A lone cysteine marks the site on this target, an L,D-TPase catalytic domain-containing protein, from a family that typically uses such a cysteine to cross-link bacterial cell walls. The binder was a 65-residue helical minibinder. All structures and outcomes described here were computed, and none was measured.

Target sequence: MTKYVNDNKIKSPTSFLLTTDLKAKQTYVFEDNKGTWKELYRWPSTIGAPVTPTITGTFHISGRKPSFGTDRYQVKHATRIKDGYYYHSVLYDPSGVRIIDDRLGEALSHGCIRLAPEHAKWIYDNILDGTTVLIH

Starting binder: GRQEEEDRREARRLARELERMFRRLGDRFPDLYLFFRNVLDDPEISPREKRRMFREIKEDLEHNV

Structure prediction before any mutation:
């Protein structure tokens, strides 16, 4: 991923670039280092199943929700990629206290990108709106 | 317009159908249900896009049921 984003001169209006590699089921955080993208983090991710795939292309972060869910479960620290597609946490019970599904590194979801709780929170807290997201 | 009204109607029809399917399936596909609910409840997603996304969700459920 690092070679790809630098060879293609991917732009981001902020100091960060997010990428998600759908084949590897990994989400990367890159930080600008004097005009070169440097890998800061690499996180296992759960992505969309083939029929409801995670969208591909270049997007820009556009808002966030502290949580969303139903009367049966919720996710936390949701950061919007586009439309109904978000980075967010593993699944919690309706109160947001207990984790009920922490599976990562699988193609189990519908299109959102599921991350470990601390990783979803990191994006939520540190990634500014407008930041480029490349999903490949 | 007339087309937008048709898209809204079809999206609502698909949403009701998906609610019945998810109820029957219980908690087997929690991520897919969360995605469906998030799209349904988002006023910024157009009826045409909702219709398309709901059709895709339905197809996924039909292949996995």

Each variant was made from the best design so far, called the reference, and compared with it. The starting reference could not be placed confidently on the target, so its residues had no dependable contacts.

The first variant put histidine in place of Tyr33 and serine in place of Leu34, in the binder's second helix, and aspartate in place of Glu49, in its third. With these mutations, predicted binding appeared diminished. The pose stayed uncertain, leaving no contacts to explain the decline.

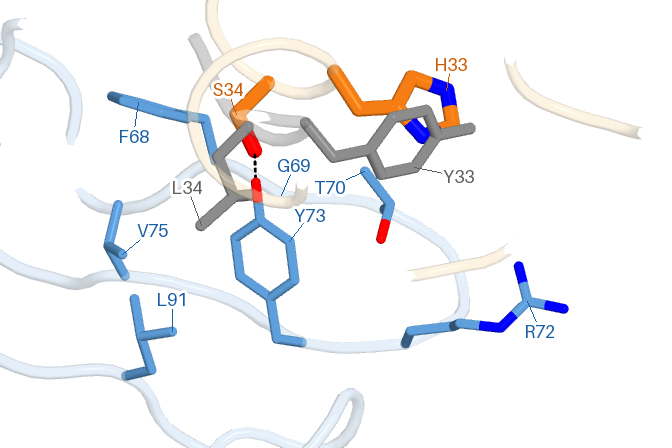
Serine for Leu34 and histidine for Tyr33 near target Phe68, Thr70 and Tyr73, with old side chains gray, new ones orange and target residues blue. Throughout, dashed lines are the polar contacts of just the one model drawn; the text counts only contacts that most of the models share.

Valine in place of Glu49 was then tried alone, again with no known contact for the old residue. By the model's reckoning, this variant bound about as well as the reference. Val49 grazed the target's Asp83, but the mutation was not kept.

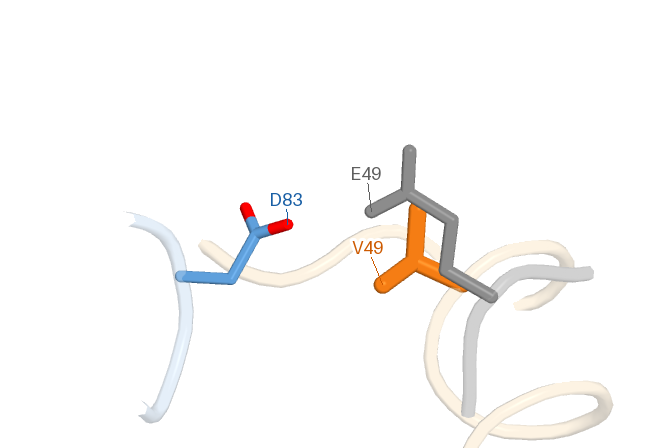
Valine for Glu49, shown with target Asp83.

Next came glutamate in place of Arg23, histidine in place of Tyr33 and serine in place of Asp60, one in each helix of the still unplaced binder. The prediction was probably indistinguishable from the reference. No reliable pose emerged, so the tie said little about these positions.

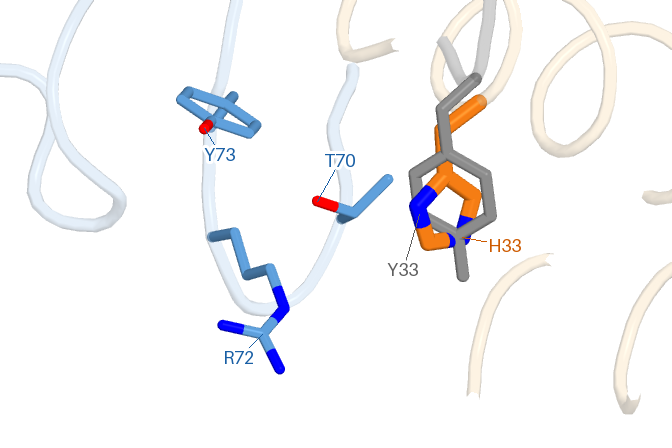
Histidine for Tyr33, with target Thr70, Arg72 and Tyr73.

Another variant combined tyrosine in place of Pro30, early in the second helix, with arginine in place of Met53 and tryptophan in place of Asp60, in the third. The model suggested that these likely made a looser binder. Its placement was uncertain, and none of the three larger side chains could be singled out.

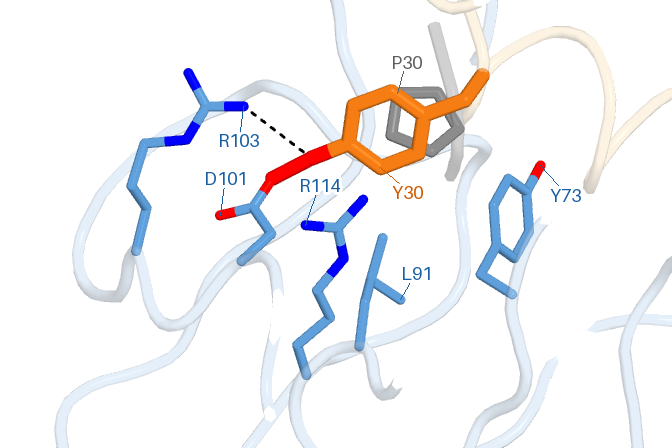
Tyrosine for Pro30, with target Tyr73, Leu91 and Arg114.

Tryptophan in place of Gly26 and aspartate in place of Glu44, both in loops, accompanied glycine in place of Leu34. In their presence, modelled binding appeared reduced. Glycine tends to destabilize helices, and a loop glycine can be hard to replace, but without a trustworthy pose these remained guesses.

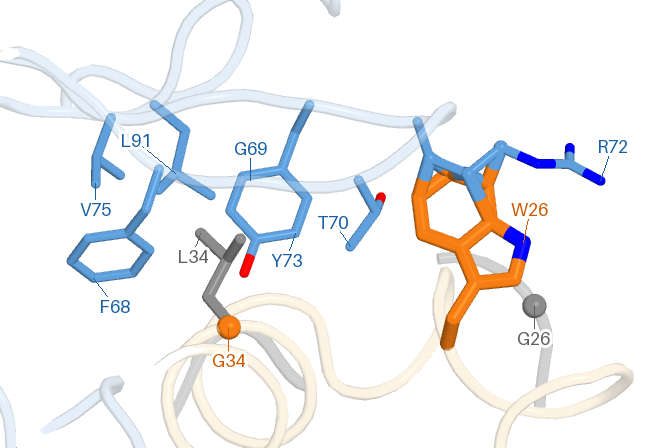
Glycine for Leu34 and tryptophan for Gly26, with target Phe68, Arg72 and Tyr73.

Aspartate in place of Asn38 added a negative charge to the second helix with little change in size. The model rated this variant a weaker binder than the reference. Neither version docked convincingly, so the cause was unclear.

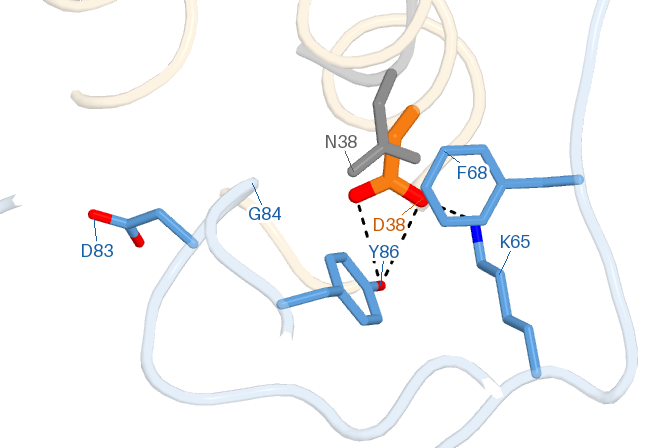
Aspartate for Asn38, with target Lys65, Phe68 and Asp83.

Tyrosine in place of both Leu34 and Asn38 set two aromatic rings on neighboring turns of that helix. Binding was predicted to be probably looser than the reference's. The rings found no dependable partners on the target.

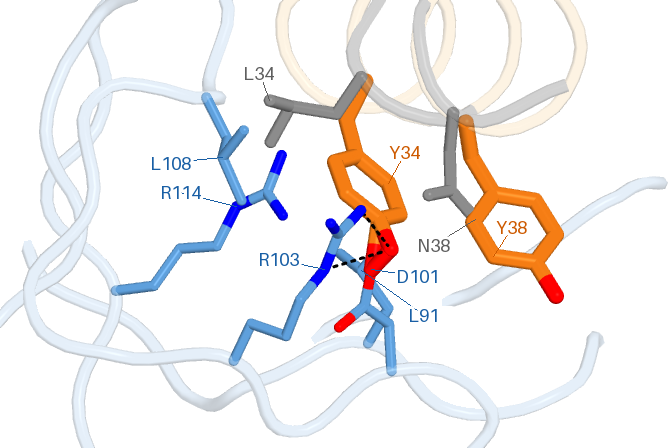
Tyrosines for Leu34 and Asn38, with target Leu91, Leu108 and Arg114, and the old binder laid onto the new pose.

Valine in place of Ile45 trimmed one carbon from the loop between the second and third helices. This likely left computed binding neither tighter nor looser. The pose remained unresolved, and the reference kept its isoleucine.

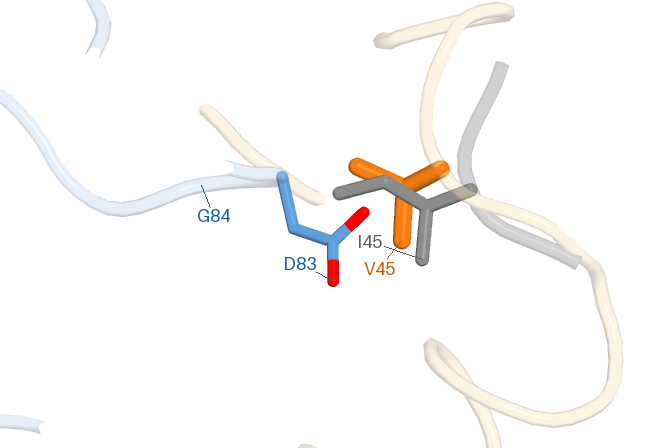
Valine for Ile45, with target Asp83 and Gly84.

Asparagine in place of Asp31 removed a negative charge near the start of the second helix. With this mutation, predicted binding appeared weakened. The charge may have been useful, although there was no firm pose to show how.

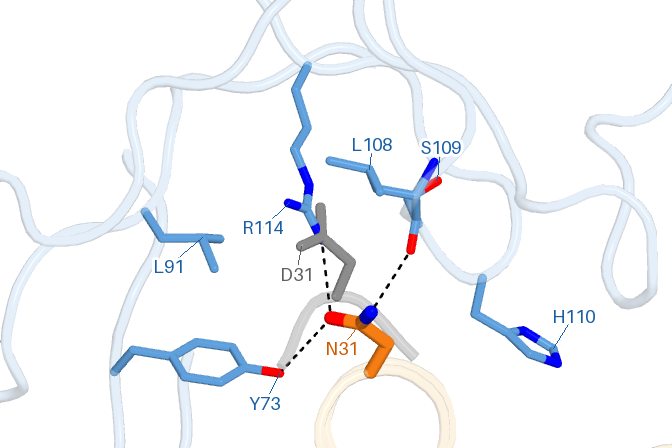
Asparagine for Asp31, with target Ser109, His110 and Arg114.

Tryptophan in place of Pro30 and phenylalanine in place of Leu34 were tried with isoleucine in place of Glu59, in the third helix. By the model's estimate, the variant was a weaker binder. The added hydrophobic surface did not settle the pose, and the starting design remained the reference.

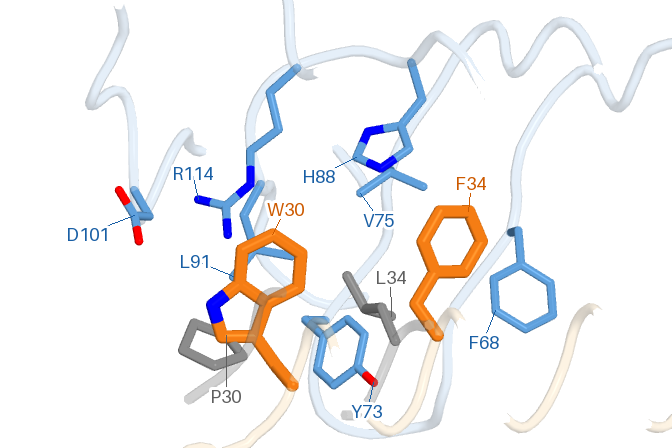
Phenylalanine for Leu34 and tryptophan for Pro30, with target Phe68, Tyr73 and Leu91.

Aspartate in place of Glu19, in the first helix, was paired with alanine in place of Leu32, in the second. Neither old residue had an established partner. This variant was predicted to be probably tighter, and it became the reference. The binder now had a defined pose, with Ala32 against the target's His110 and Asp19 making no steady target contact. The small alanine plausibly let the helix approach more closely, though the two mutations were never separated.

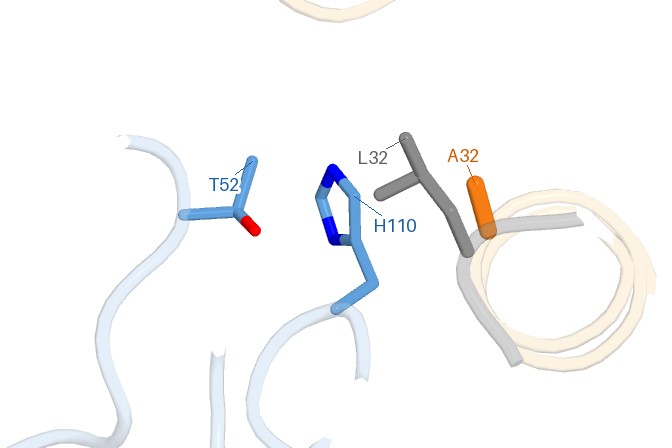
Alanine for Leu32, with target Thr52 and His110.

Leucine in place of Met53 changed a third-helix residue that had no lasting contact with the target. In the model, this likely made the binder neither tighter nor looser, and it was not kept. Leu53 packed against the target's Tyr85. The binder's Ile57 reached target His110 and its Asp60 met target Val51 and Thr52, but its Phe36 left His110. These gains and losses may have cancelled out.

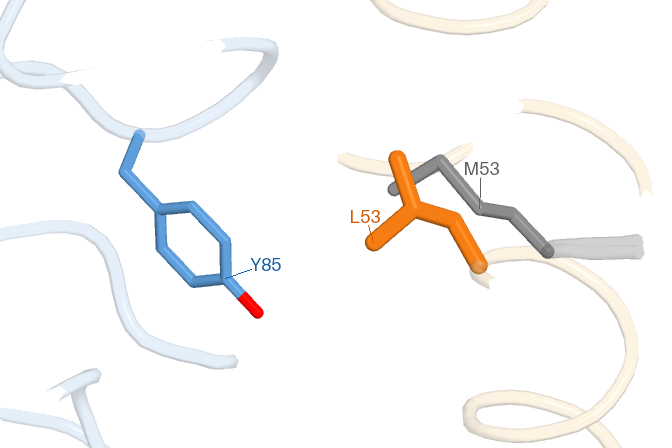
Leucine for Met53, with target Tyr85.

The next variant carried isoleucine in place of Leu34, glutamine in place of Arg37 and phenylalanine in place of Asp60. Leu34 had rested on the target's Phe68, Gly69, Tyr73 and Leu91, Arg37 had lain against its Thr70, and Asp60 had only brushed its Thr52 and His110. With these mutations, predicted binding appeared greatly enhanced, and all three were carried forward.

Ile34 exchanged the target's Leu91 for Val75 while keeping its other partners, and Gln37 stayed on Thr70. Phe60 packed against target Val51, Thr52 and His110, where a ring could plausibly bury surface more cheaply than a charged carboxylate. Elsewhere, the binder's Ile45 and Met53 reached target Asp83 and its Ile57 reached His110, while its Tyr33 left target Tyr73 and its Phe36 left His110. No single mutation could be given the credit.

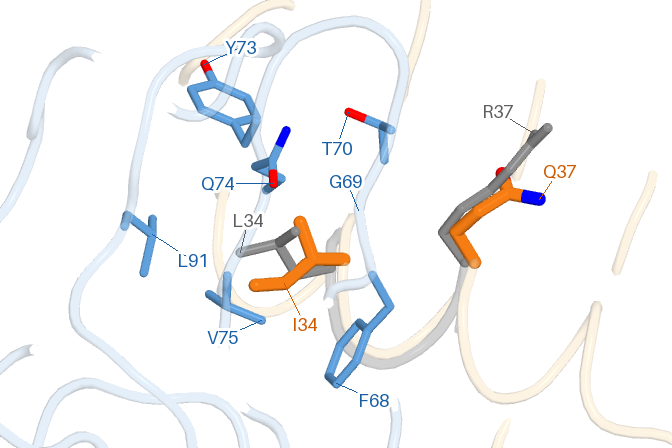
Isoleucine for Leu34 and glutamine for Arg37, with target Phe68, Thr70, Tyr73 and Val75.

Histidine in place of Tyr33 was now tested alone, at a position that packed against the target's Thr70. By the model's reckoning, this variant was a far weaker binder than the reference. The confident pose disappeared, suggesting that the smaller, more polar ring could not supply tyrosine's packing. The same mutation had been part of an earlier tie, but that reference had no settled pose to lose.

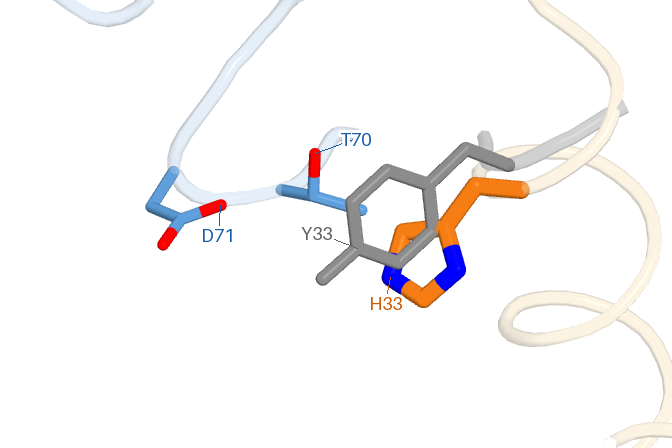
Histidine for Tyr33, with target Thr70 and Asp71.

Histidine in place of Arg23, leucine in place of Asp31 and isoleucine in place of Ala32 followed. Arg23 had no steady target partner, and Ala32 touched the target's His110. Asp31 packed on target Ser109 and formed a salt bridge with Arg114, despite lying near the like-charged Asp101. The prediction was for probably much looser binding, so the reference stood.

His23 made no steady contact either. Leu31 lay against target Leu91 and Arg114 but could not pair with the arginine's charge, and Ile32 met Leu108 instead of His110. The binder also lost the packing of Gln37 on target Thr70 and of Ile57 on His110, along with the salt bridge from Asp42 to target Arg80. Losing the charge at 31 and adding bulk at 32 may have displaced the helix, a reading consistent with the earlier variants at both positions.

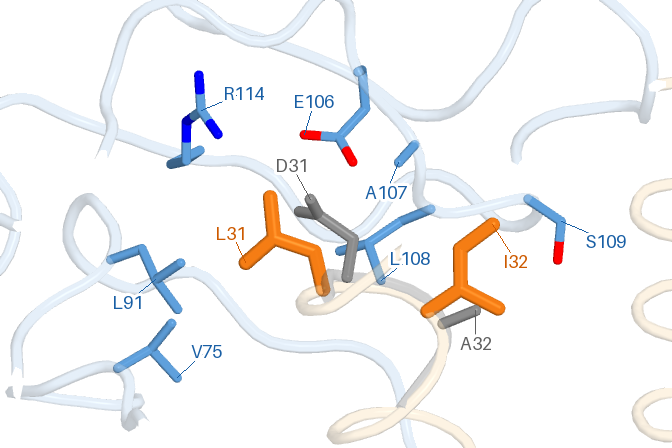
Leucine for Asp31 and isoleucine for Ala32, with target Leu91, Leu108, Ser109 and Arg114.

Valine in place of Glu49 was tried again, this time in a reference where the glutamate sat close to the target's negatively charged Asp83. According to the model, the mutation likely made a tighter binder, and it was kept. Val49 only skimmed Asp83, while the binder's Met53 gained packing on target Tyr85. Relief of charge repulsion was a plausible cause. The same mutation had made no difference in the starting design, perhaps because that relief mattered only once the rest of the interface held together.

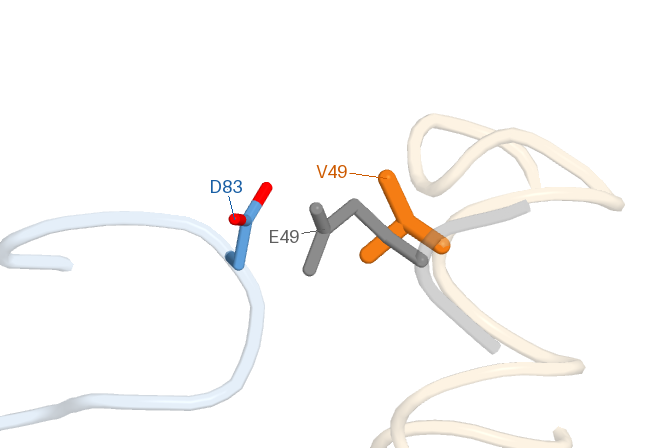
Valine for Glu49, with target Asp83.

That variant was the best design overall, with a confidently modelled interface and far better predicted binding than the start. It carried Asp19, Ala32, Ile34, Gln37, Val49 and Phe60.

Final binder: GRQEEEDRREARRLARELDRMFRRLGDRFPDAYIFFQNVLDDPEISPRVKRRMFREIKEFLEHNV

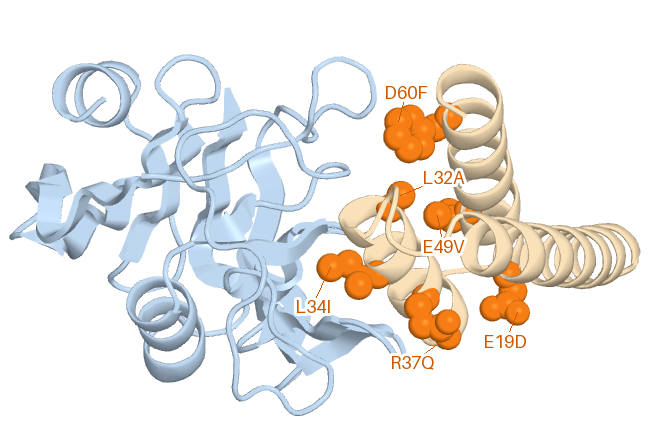
The whole final complex, with the target pale blue, the binder pale orange and side chains that differ from the start as orange spheres.

The predictions favored a binder whose second helix carried most of the interface. Its Phe35, never mutated, packed against the target's Cys112, Gly84, Tyr85 and His110. Around it, the preferred side chains were a small one at 32 against target His110, tyrosine at 33 against Thr70, and a branched aliphatic one at 34 against Phe68, Gly69, Tyr73 and Val75. Binder Pro30 rested on target Tyr73 and Leu91, and Gln37 on Thr70. The third helix added nonpolar packing, with Met53 on target Tyr85 and Phe60 on Val51, Thr52 and His110. The preferences at 32, 34, 37 and 60 rested on combined mutations and were less certain.

Polar contacts followed the target's charges. Binder Asp31 paired with target Arg114, Asp27 with Arg72, Asp42 and Glu44 with Arg80, and Arg23 with Asp71. Binder Asn38 hydrogen-bonded to target Lys65, and Asp27 to target Tyr73. The predictions favored keeping the acid at 31 and placing a neutral residue at 49, beside target Asp83. They argued against histidine at 33 and aspartate at 38 and, more tentatively, against bulk at 32, aromatic rings at 30, and very small or aromatic residues at 34.